# A nanobody against a STAS-like domain, change by change

We begin with a nanobody that lies sideways against its target, a STAS-like domain-containing protein from Burkholderia, using its framework as well as its CDR loops. All structures and outcomes here are computed rather than measured, by comparing predicted interfaces. Numbering runs sequentially along each chain, without an antibody scheme.

Target: MVIRALDLVAQCYSNADGQKVYEAIVRLLSKGEPVVVSFDGVDAVPSSFVNSAFIALLEKFPFDRVKQLLSFRQTTPQINEMIRSRFAFEAERRARSH

Starting nanobody: QVQLQESGGGLVQPGGSLRLSCAASGSITSNDHAGWYRQAPGKQREPVAISQPFGITNYAEPVKGRFTISRDNAQNKVYLQMNSLKPEDTAVYYCWLVREGERELSWGQGTQVTVSS

The two are predicted to dock like this:
Amino acid sequence: MVIRALDLVAQCYSNADGQKVYEAIVRLLSKGEPVVVSFDGVDAVPSSFVNSAFIALLEKFPFDRVKQLLSFRQTTPQINEMIRSRFAFEAERRARSH
Amino acid sequence: QVQLQESGGGLVQPGGSLRLSCAASGSITSNDHAGWYRQAPGKQREPVAISQPFGITNYAEPVKGRFTISRDNAQNKVYLQMNSLKPEDTAVYYCWLVREGERELSWGQGTQVTVSS
Repeated sequence: MVIRALDLVAQCYSNADGQKVYEAIVRLLSKGEPVVVSFDGVDAVPSSFVNSAFIALLEKFPFDRVKQLLSFRQTTPQINEMIRSRFAFEAERRARSH
Repeated sequence: QVQLQESGGGLVQPGGSLRLSCAASGSITSNDHAGWYRQAPGKQREPVAISQPFGITNYAEPVKGRFTISRDNAQNKVYLQMNSLKPEDTAVYYCWLVREGERELSWGQGTQVTVSS
């Protein structure tokens, strides 16, 4: 399933914006469906959006499953770095919790 | 939408190898997403491997180190090299593809892999 973020929200900014994207993704991931999120029309996203949209998935799914099912397209360098850094931080936190 | 056809499945002994092929009816580029899923009898379909743009790959934990996804964009094919096969790898294997600009994934019909002594 390809999900265009701006089909679900007016902008990719707040925690509430991210939660709407999360709700669409979580349903599909629960069915085991691959999800490609499109950021067409979006120049940048803050950590609040990324946390509520994508990092929150780790509450329901192993990191390995999220990496297998969730991918992105039509991103900017800022969007790529924000997503990468938030997942990297969460992976380090999980490793330290051993 | 692009049409996909898997091949290369079959019966193999534990420890053996198979190479699955997925032929696409249209062009594949470095901007496209592709992957392999499998479904064992009585189970939900599960992800096996994904090939993201520009050579980024990820694998399901049970197959890491044993399976390799690749593609040949010039021949419009996606591959799954399966080594050190185990009975729990027995499943129907499906390829999927979404090309840049498409809004829906294309799925193949599947190829059976049976790992049994």

Let's walk across the interface. The nanobody's Y37, W96, L105 and W107 gather around P34, in a target loop. Its P47, I50 and N58 meet a target helix around Q68, and its K64 pairs with target D64. Along the target's strands, nanobody H33 and Q52 reach S71, while the CDR3 backbone hydrogen-bonds to target R73. Every change we discuss is in the nanobody.

## 1. V98I/E104N

Our first mutant, V98I/E104N in CDR3, scores below the starting design. V98 only grazes target V2, V36 and R73, and E104 has no lasting contact. The mutant cannot be placed reliably, and those sparse contacts don't explain the drop.

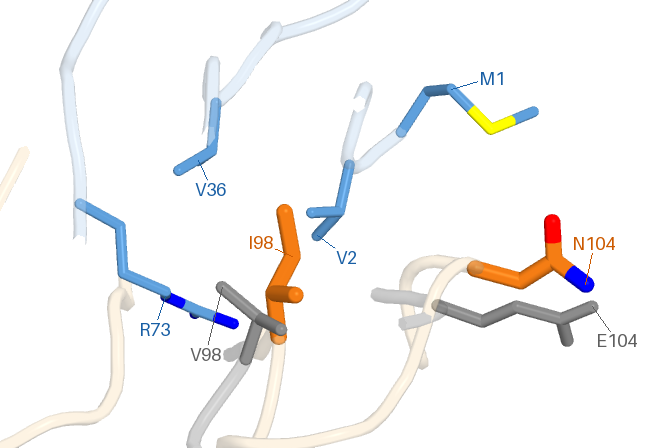
V98I/E104N near target M1, V2, V36 and R73, with old side chains in gray, new ones in orange and target residues in blue. The close-ups each come from a single predicted structure, whose polar contacts are dashed; the discussion ignores those that don't recur across predictions.

## 2. I50W

With I50W in CDR2, predicted binding is reduced. The isoleucine rests against Q68 on the target helix. Tryptophan may be too bulky there, although we have no trustworthy model of where it goes.

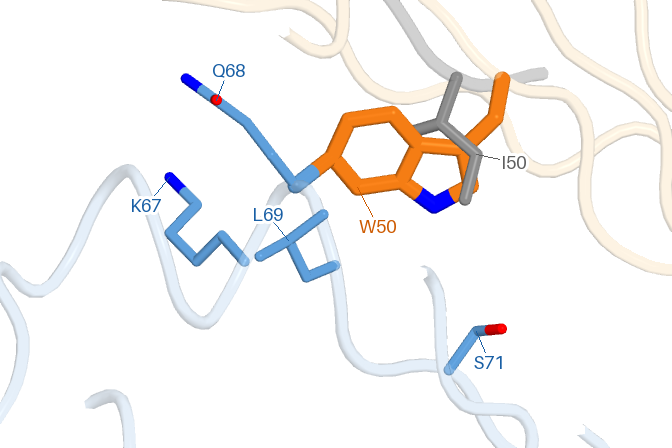
I50W beside target K67, Q68, L69 and S71.

## 3. H33Y

Moving to CDR1, we try H33Y, and predicted affinity decreases. Histidine lies against target V36 and hydrogen-bonds to S71. The mutant's placement is uncertain, but a longer aromatic side chain may fit poorly against these strands.

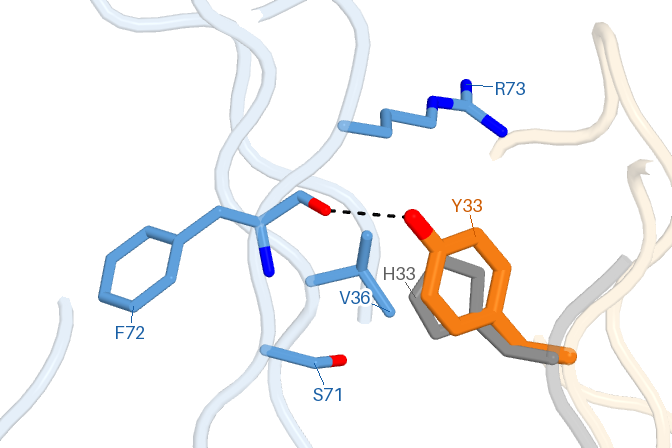
H33Y facing target V36, S71, F72 and R73.

## 4. H33R/R103D

H33R/R103D scores below the running best, still our starting design. It replaces the histidine at target V36 and S71, and reverses the charge that forms a salt bridge with target D7. Either change could be responsible, and no dependable complex emerges to tell us.

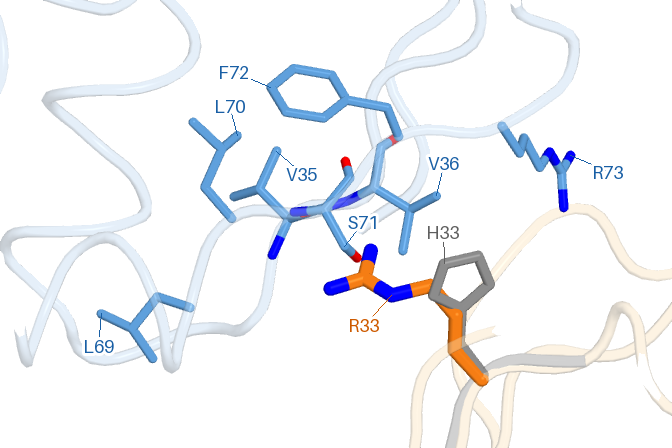
H33R laid onto the earlier design's pose, near target V36, S71 and R73.

## 5. Y59F

Y59F in CDR2 leaves predicted binding essentially unchanged. Both residues hydrogen-bond to target Q68 through their backbone, so the tyrosine hydroxyl appears dispensable. We keep the starting design.

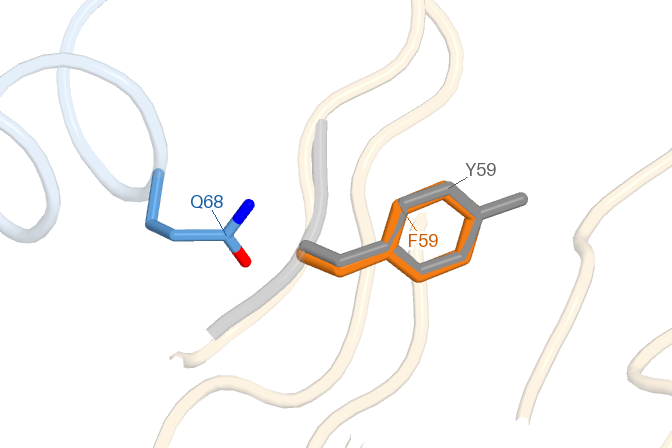
Y59F next to target Q68.

## 6. E104S

Predicted affinity decreases with E104S. This CDR3 glutamate has no consistent partner on the target, and the mutant has no well-defined placement, so the contacts offer no explanation.

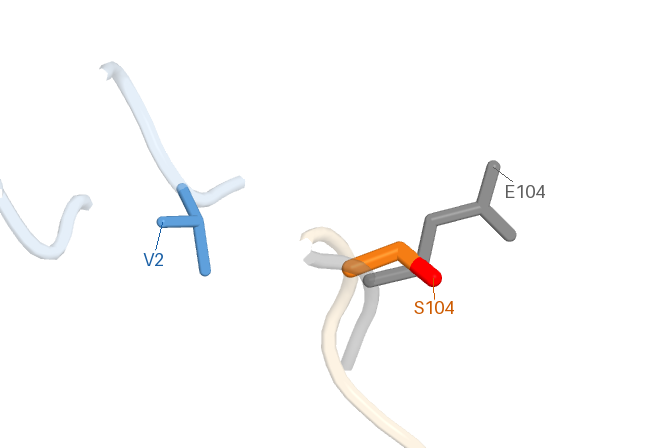
E104S with target V2.

## 7. Q52N/V98L

Pairing Q52N with V98L reduces predicted binding. Q52 leans on target S71, which the shorter asparagine might struggle to reach, while leucine adds bulk where V98 skims the target's strands. The new geometry is uncertain, and we can't separate the two effects.

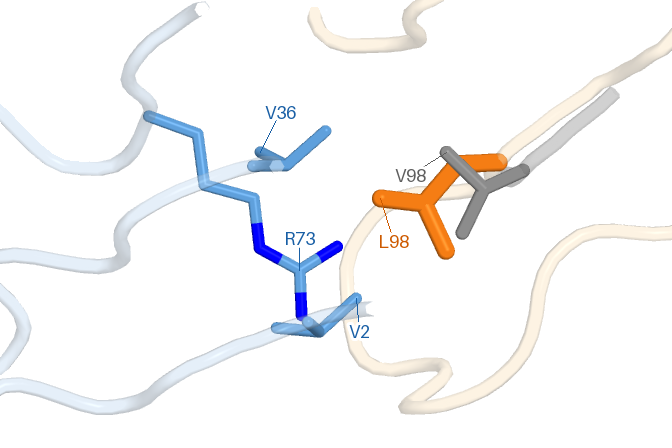
V98L near target V2, V36 and R73.

## 8. H33I/Q52H

With H33I/Q52H, predicted binding is improved. I33 gives up the hydrogen bond to target S71 but lies against both V36 and S71. H52 keeps the glutamine's contact with target S71, and adds hydrogen bonds to that serine and to the backbone of K67. Elsewhere, nanobody E61 loses a backbone hydrogen bond to target D64.

Notice the apparent division of labour: a branched hydrocarbon covers the valine, while histidine links strand to helix. We can credit only the pair, and both changes enter the running best.

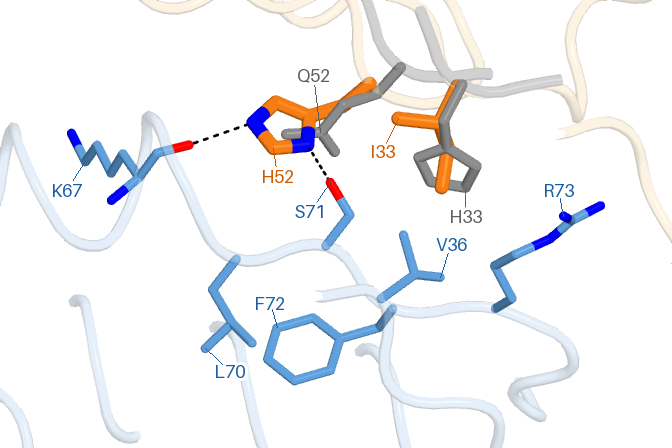
H33I/Q52H against target V36, K67, S71 and their neighbours.

## 9. H52N/E100D

H52N/E100D scores below the new running best and gives no reliable complex. Asparagine may be unable to span target K67 and S71 as histidine does. E100 only brushes target R73, but shortening it could also contribute.

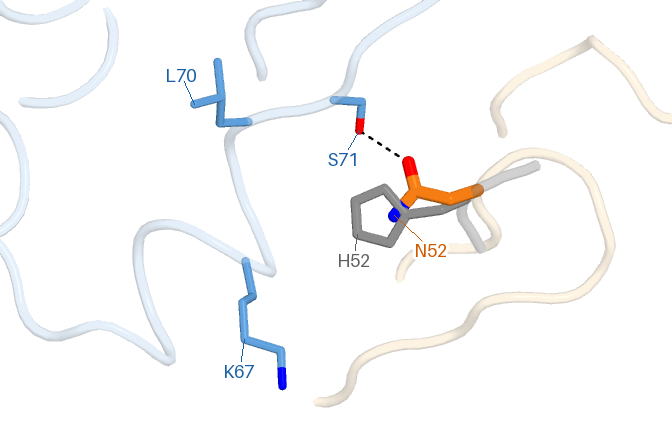
H52N beside target K67, L70 and S71.

## 10. Y59F/L105S

Predicted affinity decreases sharply for Y59F/L105S. Y59 bonds to target Q68 through its backbone, and L105 covers target M1 and P34; their replacements' contacts are unknown. Since Y59F alone is neutral in the starting design, suspicion falls on the small, polar serine, a poor match for that hydrophobic patch.

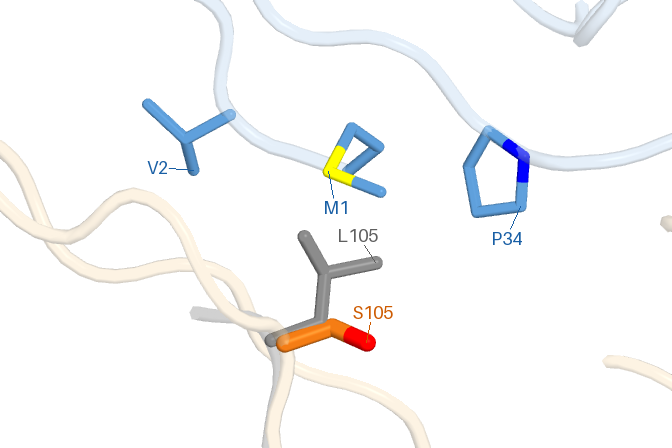
L105S laid onto the earlier design's pose, with target M1, V2 and P34.

## 11. Y59Q/R103W

Y59Q/R103W scores above the running best. R103 forms a salt bridge with target D7, but also sits near the positive charge of target R4. Tryptophan gives up both interactions and spreads across target V2, R4 and S38. Q59, meanwhile, loses the backbone hydrogen bond and makes only glancing contact with target D64 and Q68.

The broad, uncharged ring is a plausible source of the gain, though neither change is tested alone. We carry both forward.

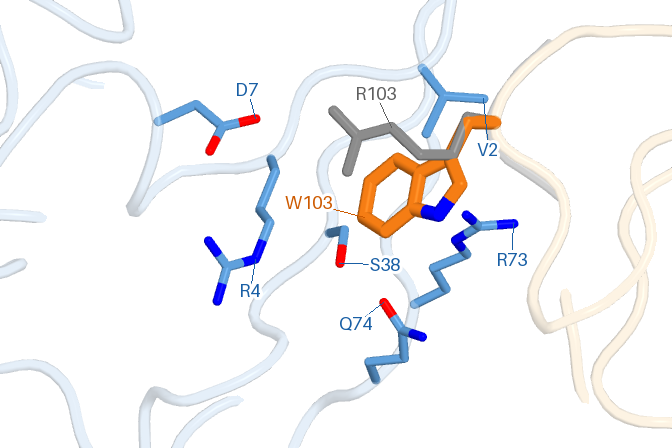
R103W among target V2, R4, D7 and S38.

## 12. G101Q

G101Q in CDR3 increases predicted affinity greatly. The glycine scarcely reaches target R73, and the glutamine has no stable contact at all. But look next door: the backbone of nanobody E100 gains a hydrogen bond to R73. Replacing a flexible glycine may favor a loop shape that presents its backbone to this arginine. G101Q joins the running best.

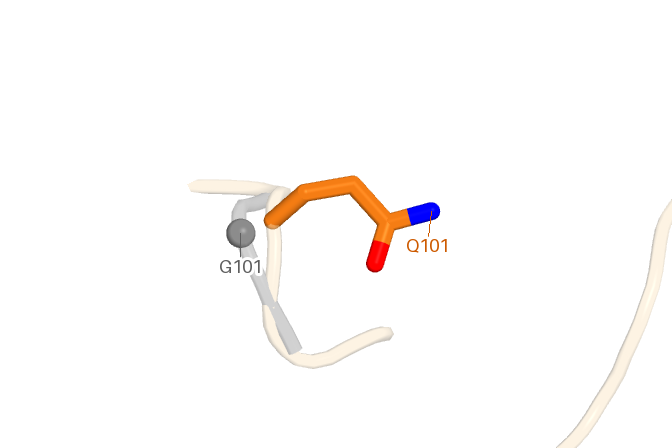
G101Q, with no target residue close enough to be drawn.

## 13. E102V

With E102V, predicted binding is strongly reduced. The backbone hydrogen bond to target R73 survives, while elsewhere nanobody E61 stops resting against target D64. That hardly explains so large a loss; perhaps the branched valine disturbs the loop, or the negative charge matters.

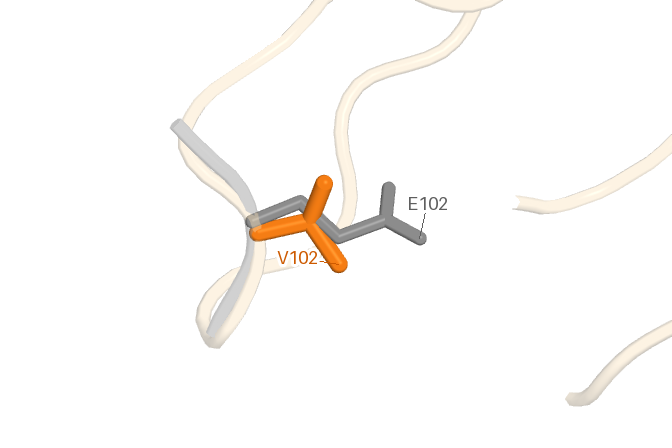
E102V, with no target residue within drawing range.

## 14. V98G/L105E

V98G/L105E scores far below the running best, without a credible placement. Glycine removes a side chain that lightly touches the target's strands, and glutamate puts a charge where leucine covers target M1 and P34. Both mutants that make position 105 polar fare badly, which suggests it needs a hydrophobic residue, although each carries a second change.

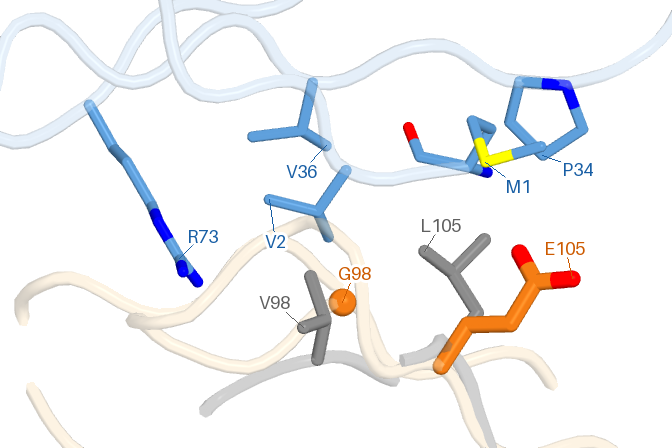
V98G/L105E laid onto the earlier design's pose, near target M1, V2, P34, V36 and R73.

## 15. W103F/E104D

Predicted affinity decreases with W103F/E104D. Where tryptophan covers target V2, R4 and S38, phenylalanine merely grazes V2 and R73, and D104 loses the glutamate's faint contact with V2. Nanobody E100 gains contact with target Q74, while nanobody E61 no longer lies against D64. The smaller ring is a likely cost, though we haven't isolated it.

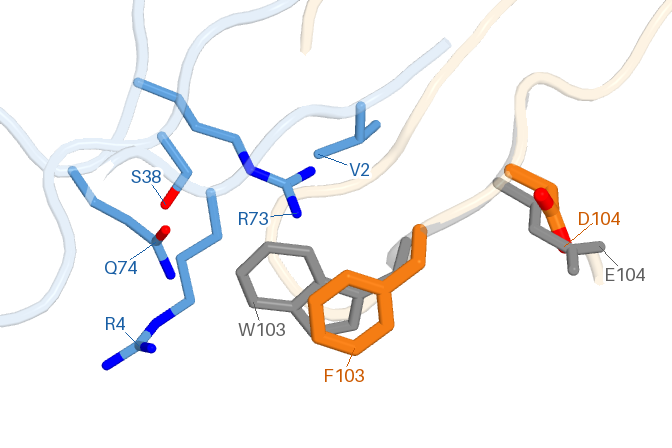
W103F/E104D near target V2, R4, S38, R73 and Q74.

## 16. I50Q

Back in CDR2, I50Q reduces predicted binding substantially. Glutamine keeps the contact with target Q68 and adds a hydrogen bond to its backbone, and nanobody Q59 also gains a backbone bond to Q68. However, H52 loses its bond to target K67, and K64 its salt bridge with target D64. The new bonds seem to come at the expense of more useful ones.

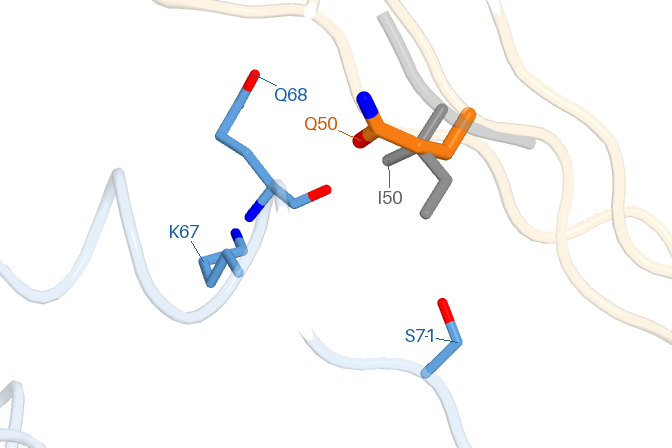
I50Q beside target K67, Q68 and S71.

## 17. I50L

I50L scores below the running best. Leucine still sits against target Q68, but nanobody H52, N58 and K64 each lose a polar link, to target K67, Q68 and D64 respectively. Apparently even moving a branch point can shift how the nanobody meets this helix.

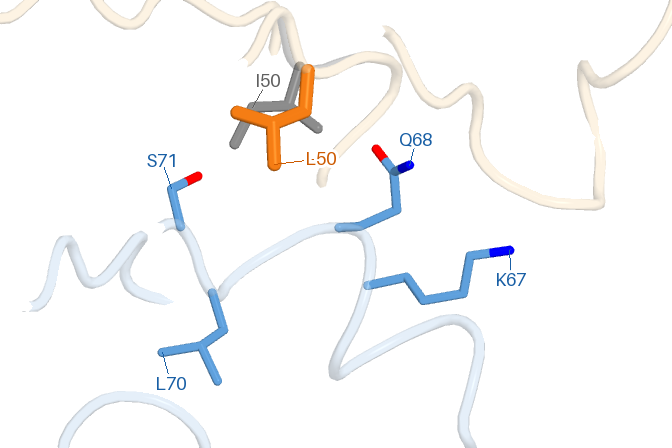
I50L beside target K67, Q68, L70 and S71.

## What this target wants

Our overall best is mutant 12, carrying H33I/Q52H/Y59Q/G101Q/R103W, and its predicted binding is greatly improved over the start.

Final nanobody: QVQLQESGGGLVQPGGSLRLSCAASGSITSNDIAGWYRQAPGKQREPVAISHPFGITNQAEPVKGRFTISRDNAQNKVYLQMNSLKPEDTAVYYCWLVREQEWELSWGQGTQVTVSS

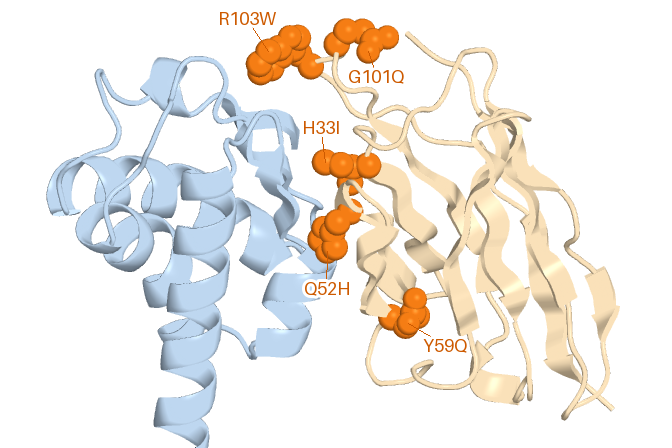
The final complex, with the target in pale blue, the nanobody in pale orange and side chains that differ from the start as orange spheres.

So what do we take from this confidently modelled interface? Around target M1 and P34, the predictions favor hydrophobic cover, from L105 and the aromatic Y37, W96 and W107, though those three are never varied. At the helix and adjoining strands, they favor isoleucine at 50 against target Q68, and I33 paired with a hydrogen-bonding H52 at target S71, supported by nanobody P47, N58 and K64.

In CDR3, they favor a large aromatic at 103 over target V2, R4 and S38, and a loop that offers the backbone of residues 99, 100 and 102 to target R73. Glutamine at 101 and glutamates at 102 and 104 are preferred, for reasons their side-chain contacts don't reveal.

The predictions argue against tyrosine at 33 and against added bulk, polarity or different branching at 50. Less certainly, they also disfavor asparagine at 52, polar residues at 105 and replacing V98. And an extra hydrogen bond is no guarantee of a predicted gain when neighbouring contacts are lost along with it.